Student: The target is a helix-turn-helix transcriptional regulator from Eubacteriales.

Target sequence: MDKNILGKRIKKLREKNNLNQLEFSKILNISNTTLSQYEAGNRTPNDEIKEKVADYFNVSVDYLLGRTENSNSEAGYSRISNSLYVSNLPKEAIKQIEDYIEFVKQKYSSD

Starting minibinder: SDNLTEEEQLAILRKFINQAKELETEEQHRNFLKKLHKEIIETENEILRQMIIILFRVVQITLQIVIAQQ

A model of the two together, with the target as the first chain:
């Protein structure tokens, strides 16, 4: 069993999305050194960071942890709505984004 | 800059959302995602970056729907 599957999957997802470590550390709001340690398996991310990684790449935390081989997520707009409630964003920003989500749902809905 | 007021952050977000509402084709969505990606990397304001990250994710899901409906 690979002891660093989490770090290897973070690195694989980051590279697949054309992000270097400095860029992705900014997205996660952590230091570049901390991200490097996560990917090398020298430090284990907490649950908040695991969720941020999973959210950004639209994968499950189970995939990151090696509990499944399936990287696909059926997370639609509802996963993003959940992320909004745990964010520190201003309430008006949350409202603007939720209104936009509703707009695109209506635009692309199947009758 | 990282010194943006909340009103300035919200105005920038509104501008991007208004641009996103005009997207139709797969190519338009892909080009807008590249624009948002650049903004995510270049913005120095953490709150604005997080707003743009979430918008980026909404547009990604919408692109998948656009592709499926071709």
């Amino acid at each position: 069993m690979d002891k660093n599957i989490l770090g290897k999957r973070i690195k694989k997802l980051r590279e697949k999305n054309n992000l270097n470590q400095l860029e992705f550390s900014k997205i996660l709001n952590i230091s570049n050194t901390t991200l490097s340690q996560y990917e090398a398996g020298n430090r284990t991310p907490n649950d908040e960071i695991k969720e941020k990684v999973a959210d950004y790449f639209n994968v499950s935390v189970d995939y990151l942890l090696g509990r499944t081989e399936n990287s696909n997520s059926e997370a639609g707009y509802s996963r993003i709505s959940n992320s909004l409630y745990v964010s520190n964003l201003p309430k008006e920003a949350i409202k603007q984004i939720e209104d936009y989500i509703e707009f695109v749902k209506q635009k692309y809905s199947s009758d | 800059s990282d010194n943006l007021t909340e009103e300035e952050q919200l105005a920038i977000l509104r501008k991007f959302i208004n641009q996103a509402k005009e997207l139709e084709t797969e190519e338009q969505h892909r080009n807008f995602l590249k624009k948002l990606h650049k903004e995510i990397i270049e913005t120095e304001n953490e709150i604005l970056r997080q707003m743009i990250i979430i918008l980026f994710r909404v547009v990604q899901i919408t692109l998948q729907i656009v592709i499926a409906q071709q």

Tutor: All structures and binding outcomes here are computed, and none is measured.

Student: The first mutant carries L13Q and R49K. Binder Leu13 rests against the target's Ala93, Gln96 and Ile97, while Arg49 grazes its Lys26. Is the pair deleterious?

Tutor: No, it is predicted to be neutral, so the start remains our baseline. Gln13 hydrogen bonds to the target's Gln96 and Ala93 backbone, and Lys49 has no lasting contact. Those bonds may offset the lost hydrophobic surface.

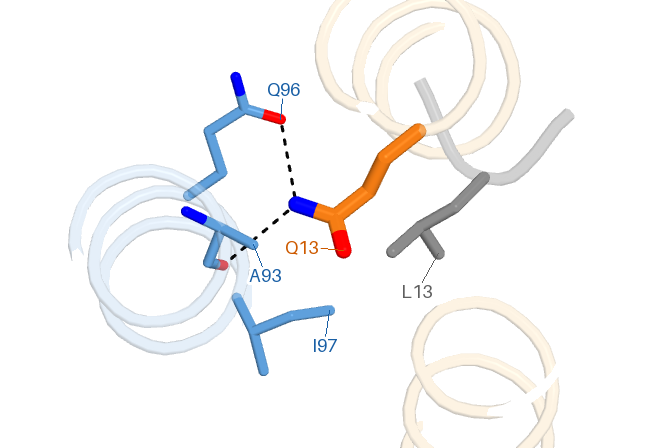
L13Q beside target Ala93, Gln96 and Ile97, with the old side chain gray, the new one orange and target residues blue. Only one of the repeated predictions is pictured each time, with dashes for its possible hydrogen bonds; some don't hold up in repeat predictions, and the text doesn't count them.

Student: Next come A20G and Q50Y. Ala20 touches the target's Tyr100, and Gln50 only brushes its Ile27 and Leu89. Is this a better binder?

Tutor: Yes, it is predicted to be, and both replacements enter the baseline. Gly20 makes a backbone hydrogen bond to target Tyr100, and Tyr50 lies against Leu89. Glycine may allow a closer approach, and a ring suits a hydrophobic neighbor, but their contributions can't be separated.

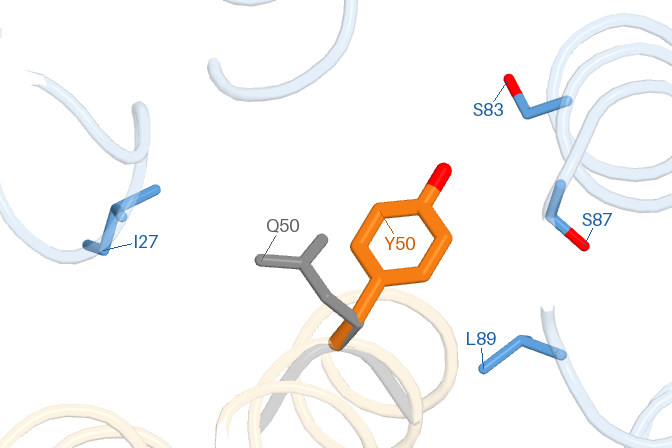
Q50Y with target Ile27, Ser83, Ser87 and Leu89.

Student: Take L13F with L55I, where Leu13 meets the target's Ala93, Gln96 and Ile97, and Leu55 its Tyr100. Does binding improve over the baseline?

Tutor: No, predicted binding is on a par, so neither is kept. Phe13 retains the same partners, while Ile55 hardly reaches target Tyr100. Position 13 seems to accept quite different side chains.

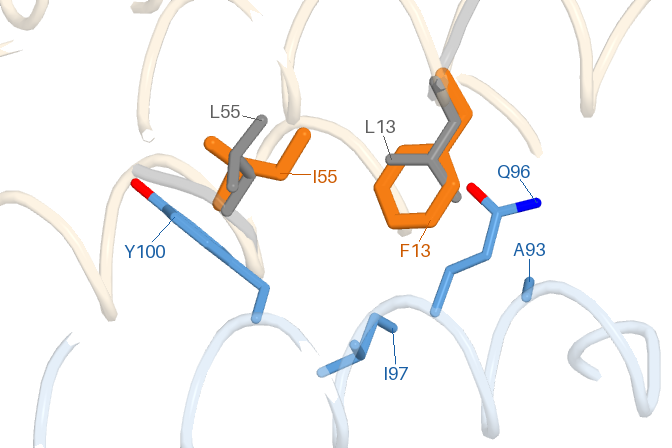
L13F and L55I with target Ala93, Gln96, Ile97 and Tyr100.

Student: Phe16 has no steady target contact, and Leu23, in a binder loop, bonds through the backbone to target Lys107. Would F16L with L23N be worth keeping?

Tutor: Not especially; predicted binding barely changes. Leu16 stays off the target, and Asn23 makes backbone hydrogen bonds to its Lys107 and Tyr108. Such bonds probably depend little on the side chain.

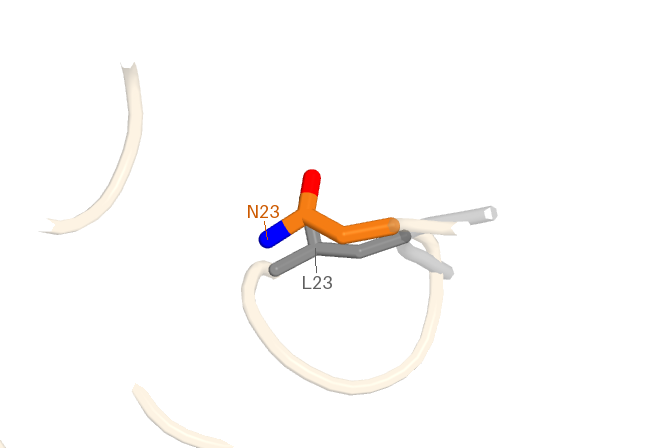
L23N, with no target residue close enough to draw.

Student: Ile40 leans on the target's Ile27. Arg57 touches its Asp55 and Ile80 and bonds to the Asp55 backbone, but sits near the positive Arg79. Is I40L with R57E neutral?

Tutor: Yes, neutral in the prediction, and the baseline stands. Leu40 loses contact, and Glu57 keeps only target Ile80. Relief from charge repulsion may balance those losses.

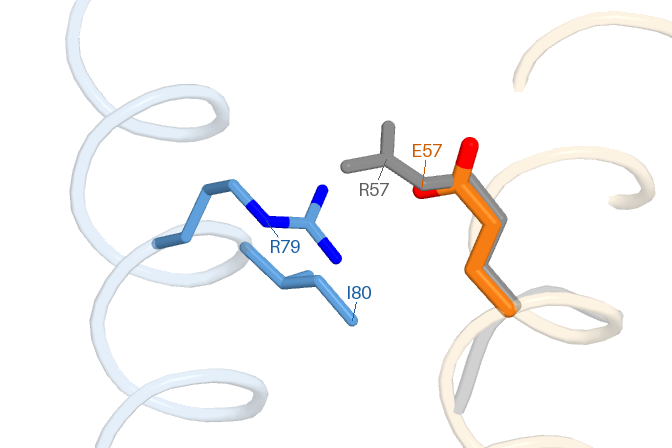
R57E with target Arg79 and Ile80, the old binder laid onto the new pose.

Student: Tell me whether M51R with Q69R affects binding. Met51 covers the target's Leu89, Pro90 and Ala93, and Gln69 bonds to its Tyr108 backbone.

Tutor: It doesn't appear to in the model, so we keep neither. Arg51 touches only target Leu89, while Arg69 preserves the hydrogen bond and also lies along Tyr108. A gain at one site could mask a loss at the other.

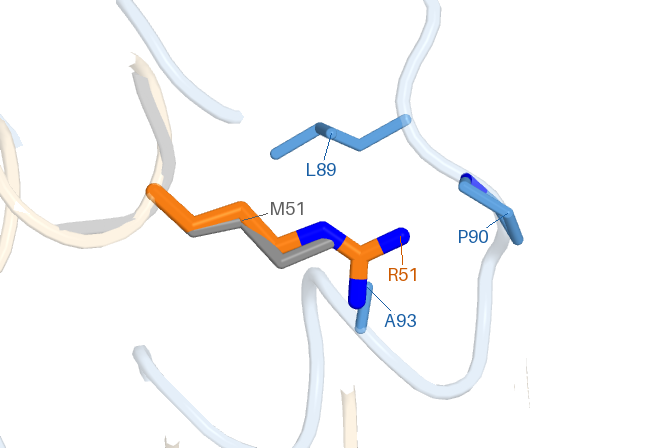
M51R with target Leu89, Pro90 and Ala93.

Student: Leu10, in the binder's first helix, sits against target Glu92 and Ala93. Is L10F deleterious?

Tutor: Yes, it is predicted to weaken binding and is dropped. Phe10 trades target Ala93 for Pro90 and gains a backbone hydrogen bond to Gln96, while binder Thr62 loses target Val104. The ring may be too bulky here, nudging the binder out of position.

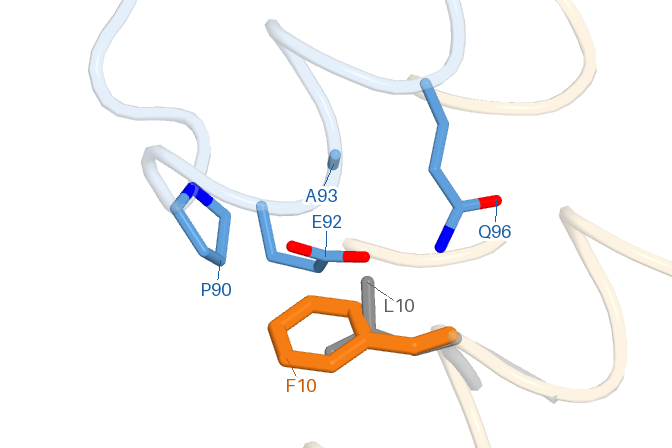
L10F with target Pro90, Glu92, Ala93 and Gln96.

Student: Now R49K with I53V. Arg49 skims the target's Lys26, and Ile53 contacts its Ile27 and Tyr56. Does this make a better binder?

Tutor: No, the two are computed to be on a par, so the baseline stays. Neither new residue holds a steady contact, which suggests these positions contribute little.

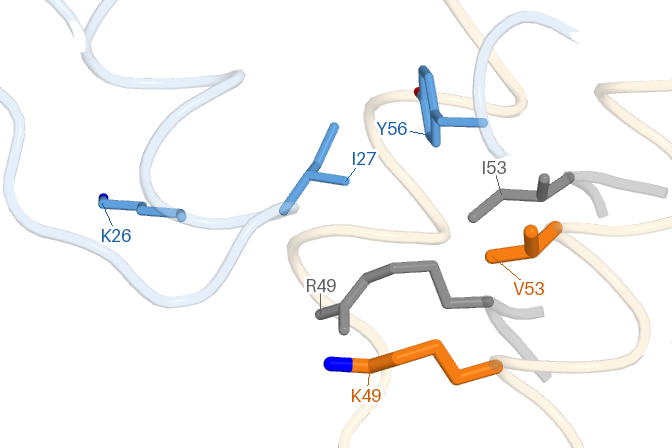
I53V and R49K with target Lys26, Ile27 and Tyr56.

Student: Back to Leu23 and its backbone bond to target Lys107. Compared with the baseline, does L23R improve binding?

Tutor: No, predicted binding is level, and leucine stays. Arg23 makes its backbone bond to target Tyr108 instead, again suggesting a tolerant loop position. Binder Gly20 loses its bond to target Tyr100, so that bond looks dispensable.

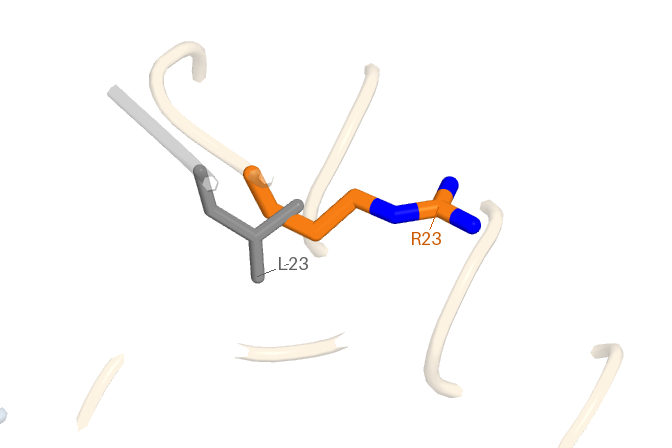
L23R, with no target residue near enough to be shown.

Student: In the binder's third helix, Val58 meets the target's Tyr77, Ile80, Tyr100 and Ile101, and Ile61 its Gly76, Tyr77 and Ile80. Would V58T with I61V be worth adopting?

Tutor: Yes, predicted binding improves, and both join the baseline. Thr58 keeps just the target's tyrosines, Val61 keeps its partners, and binder Ile17 now reaches target Ile97. Slightly less bulk might let the helices settle better, but the contacts don't clearly explain the gain or show which replacement supplies it.

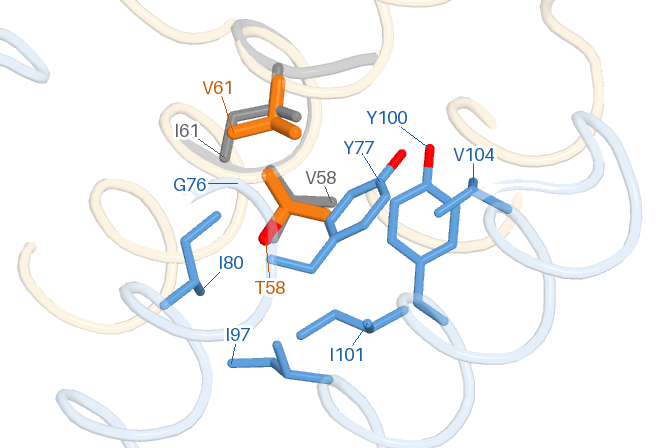
V58T and I61V with target Gly76, Tyr77, Ile80, Ile97, Tyr100, Ile101 and Val104.

Student: Leu55 presses against the target's Tyr100. Is L55A a neutral change?

Tutor: No, it is predicted to be severely detrimental, so leucine stays. Ala55 makes no steady contact, and the binder's first helix loses some hold on target Gln96 and Ile97. Isoleucine was tolerated alongside L13F while scarcely touching Tyr100, so the likely need is hydrophobic bulk supporting the surrounding interface, more than that particular contact.

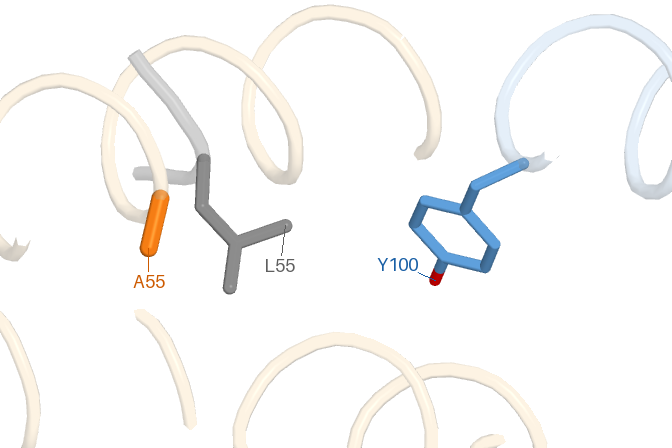
L55A with target Tyr100.

Student: Lys21 lies across the target's Tyr100 and Phe103. Tell me whether K21L affects binding.

Tutor: It isn't predicted to, and the baseline is unchanged. Leu21 touches the same rings, so lysine's hydrocarbon stem probably does the job already.

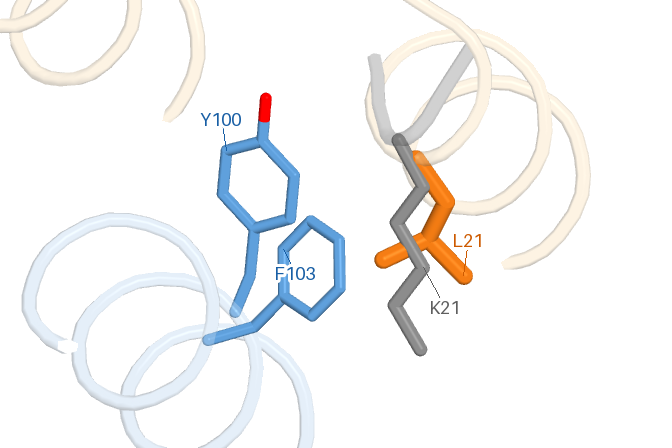
K21L with target Tyr100 and Phe103.

Student: His37, in the binder's second helix, touches target Leu19. Is H37Q deleterious?

Tutor: No, it is predicted to be advantageous and becomes the baseline. Gln37 still touches target Leu19 and adds hydrogen bonds to Tyr56 and the Asn17 backbone. Its flexible amide, both donor and acceptor, probably reaches partners that the rigid ring misses. Binder Arg57 also swaps its bond to the target's Asp55 backbone for a salt bridge with that residue.

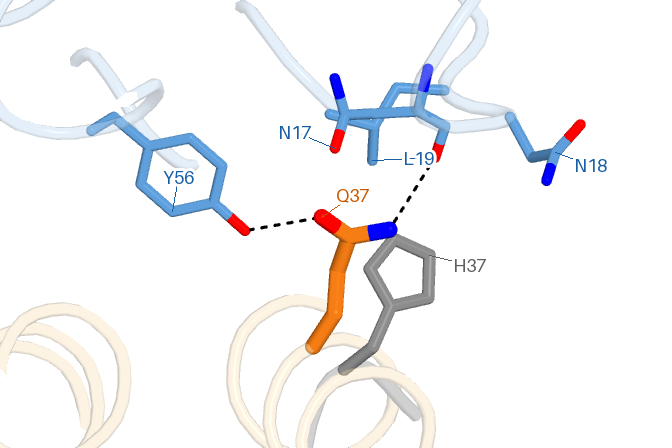
H37Q with target Asn17, Asn18, Leu19 and Tyr56.

Student: Consider L10T with Q69M. Leu10 contacts the target's Glu92 and Ala93, and Gln69 bonds to its Tyr108 backbone. Is this mutant the better binder?

Tutor: No, they are predicted to be even, so neither replacement stays. Thr10 keeps both partners and adds a backbone bond to target Gln96, while Met69 rests on Tyr108 without a hydrogen bond. Position 10 seems to accommodate a small residue more readily than a large ring.

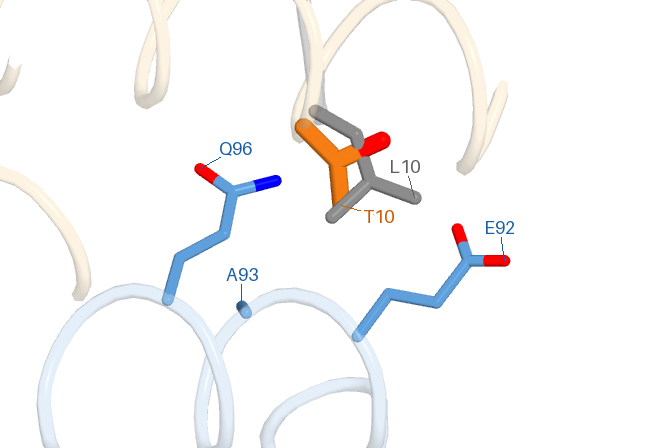
L10T with target Glu92, Ala93 and Gln96.

Student: Glu6 touches the target's Pro90, and Gln60 bonds to its Tyr56 backbone. Does E6I with Q60S improve on the baseline?

Tutor: No, computed binding is comparable, and we keep neither. Ile6 still meets target Pro90, while the short Ser60 loses the bond and only brushes Asn58. Neither original side chain appears essential.

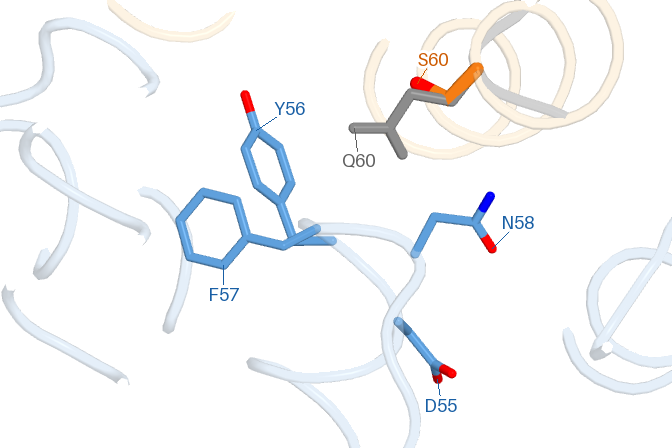
Q60S with target Asp55, Tyr56, Phe57 and Asn58.

Student: Arg57 now pairs with the target's Asp55, bonds to Ser83 and touches Ile80, still near Arg79. Ile65 sits against its Tyr77 and Tyr108. Would R57D with I65W be worth keeping?

Tutor: No, predicted binding declines sharply. Asp57 retains only target Ile80, Trp65 adds Ser73 to the tyrosines, and binder Gln37 loses its bond to target Tyr56. The lost salt bridge or crowding by tryptophan could be responsible. Glutamate at 57 was tolerated in an earlier baseline, so negative charge alone is a doubtful explanation.

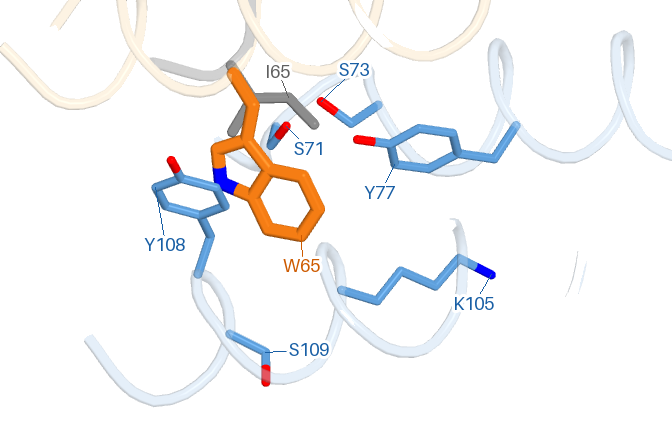
I65W with target Ser71, Ser73, Tyr77, Lys105, Tyr108 and Ser109, the old binder laid onto the new pose.

Student: The binder's Phe56 rests on the target's Tyr56. Is F56Y neutral?

Tutor: Yes, it is modelled as neutral, and phenylalanine stays. The rings still meet, and the added hydroxyl apparently finds no partner on the target.

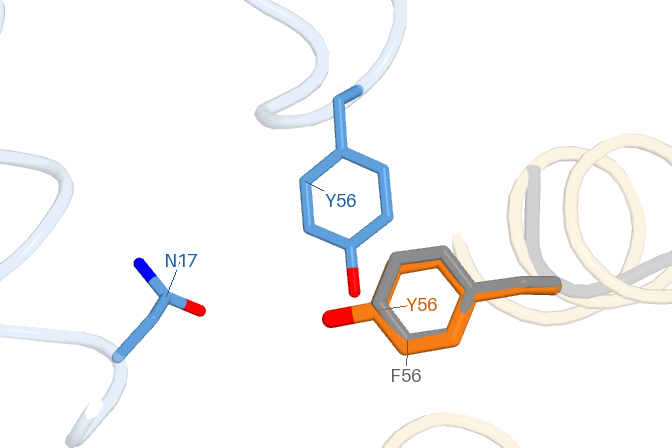
F56Y with target Asn17 and Tyr56.

Student: Ile17 contacts the target's Gln96, Ile97 and Tyr100, and Ile40 its Ile27. Tell me whether I17L with I40L affects binding.

Tutor: It seems to: predicted binding weakens, so both are dropped. Leu17 loses target Ile97 and binder Leu13 loses Gln96, although Leu40 gains target Tyr56. Since I40L was tolerated alongside R57E, the altered branching at 17 is the likelier cause, though it isn't isolated.

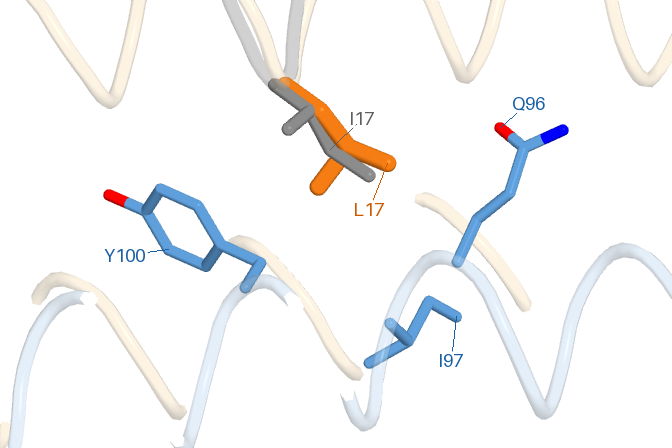
I17L with target Gln96, Ile97 and Tyr100.

Student: Which design comes out best overall?

Tutor: The one carrying A20G, Q50Y, V58T, I61V and H37Q. It is predicted to bind far better than the start, with a confidently modelled interface.

Final sequence: SDNLTEEEQLAILRKFINQGKELETEEQHRNFLKKLQKEIIETENEILRYMIIILFRTVQVTLQIVIAQQ

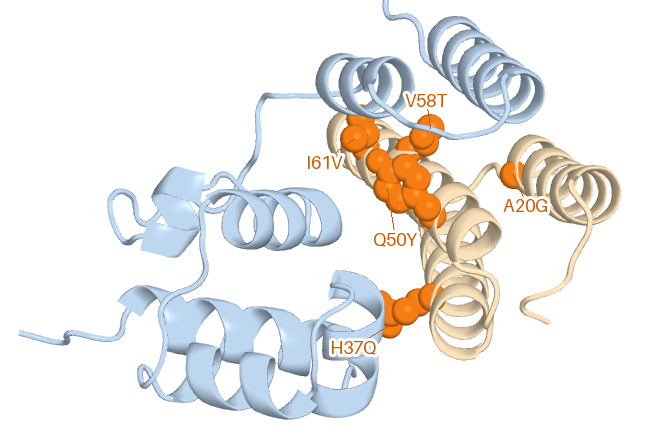
The whole final complex, with the target pale blue, the binder pale orange and side chains that differ from the start as orange spheres.

Student: So what does this target want from a binder?

Tutor: The predictions favor well-fitted hydrophobic side chains from the binder's first and third helices against the target surface around Ala93, Ile97 and Tyr100. That means leucine-sized bulk at binder position 55, probably isoleucine at 17, and a modest side chain at 10. On the second helix, they favor glutamine at 37, hydrogen bonding to the target's Asn17 and Tyr56.

Gly20 with Tyr50 is favored as a pair, the tyrosine covering target Leu89, and so is Thr58 with Val61, both beside target Tyr77. Binder positions 13, 21, 23 and 49 look tolerant, and either phenylalanine or tyrosine serves at 56.

The predictions argue against alanine at 55, phenylalanine at 10, aspartate at 57 combined with tryptophan at 65, and leucine at both 17 and 40. Extra contacts alone are a poor guide, since even mutants predicted to bind less well gain some.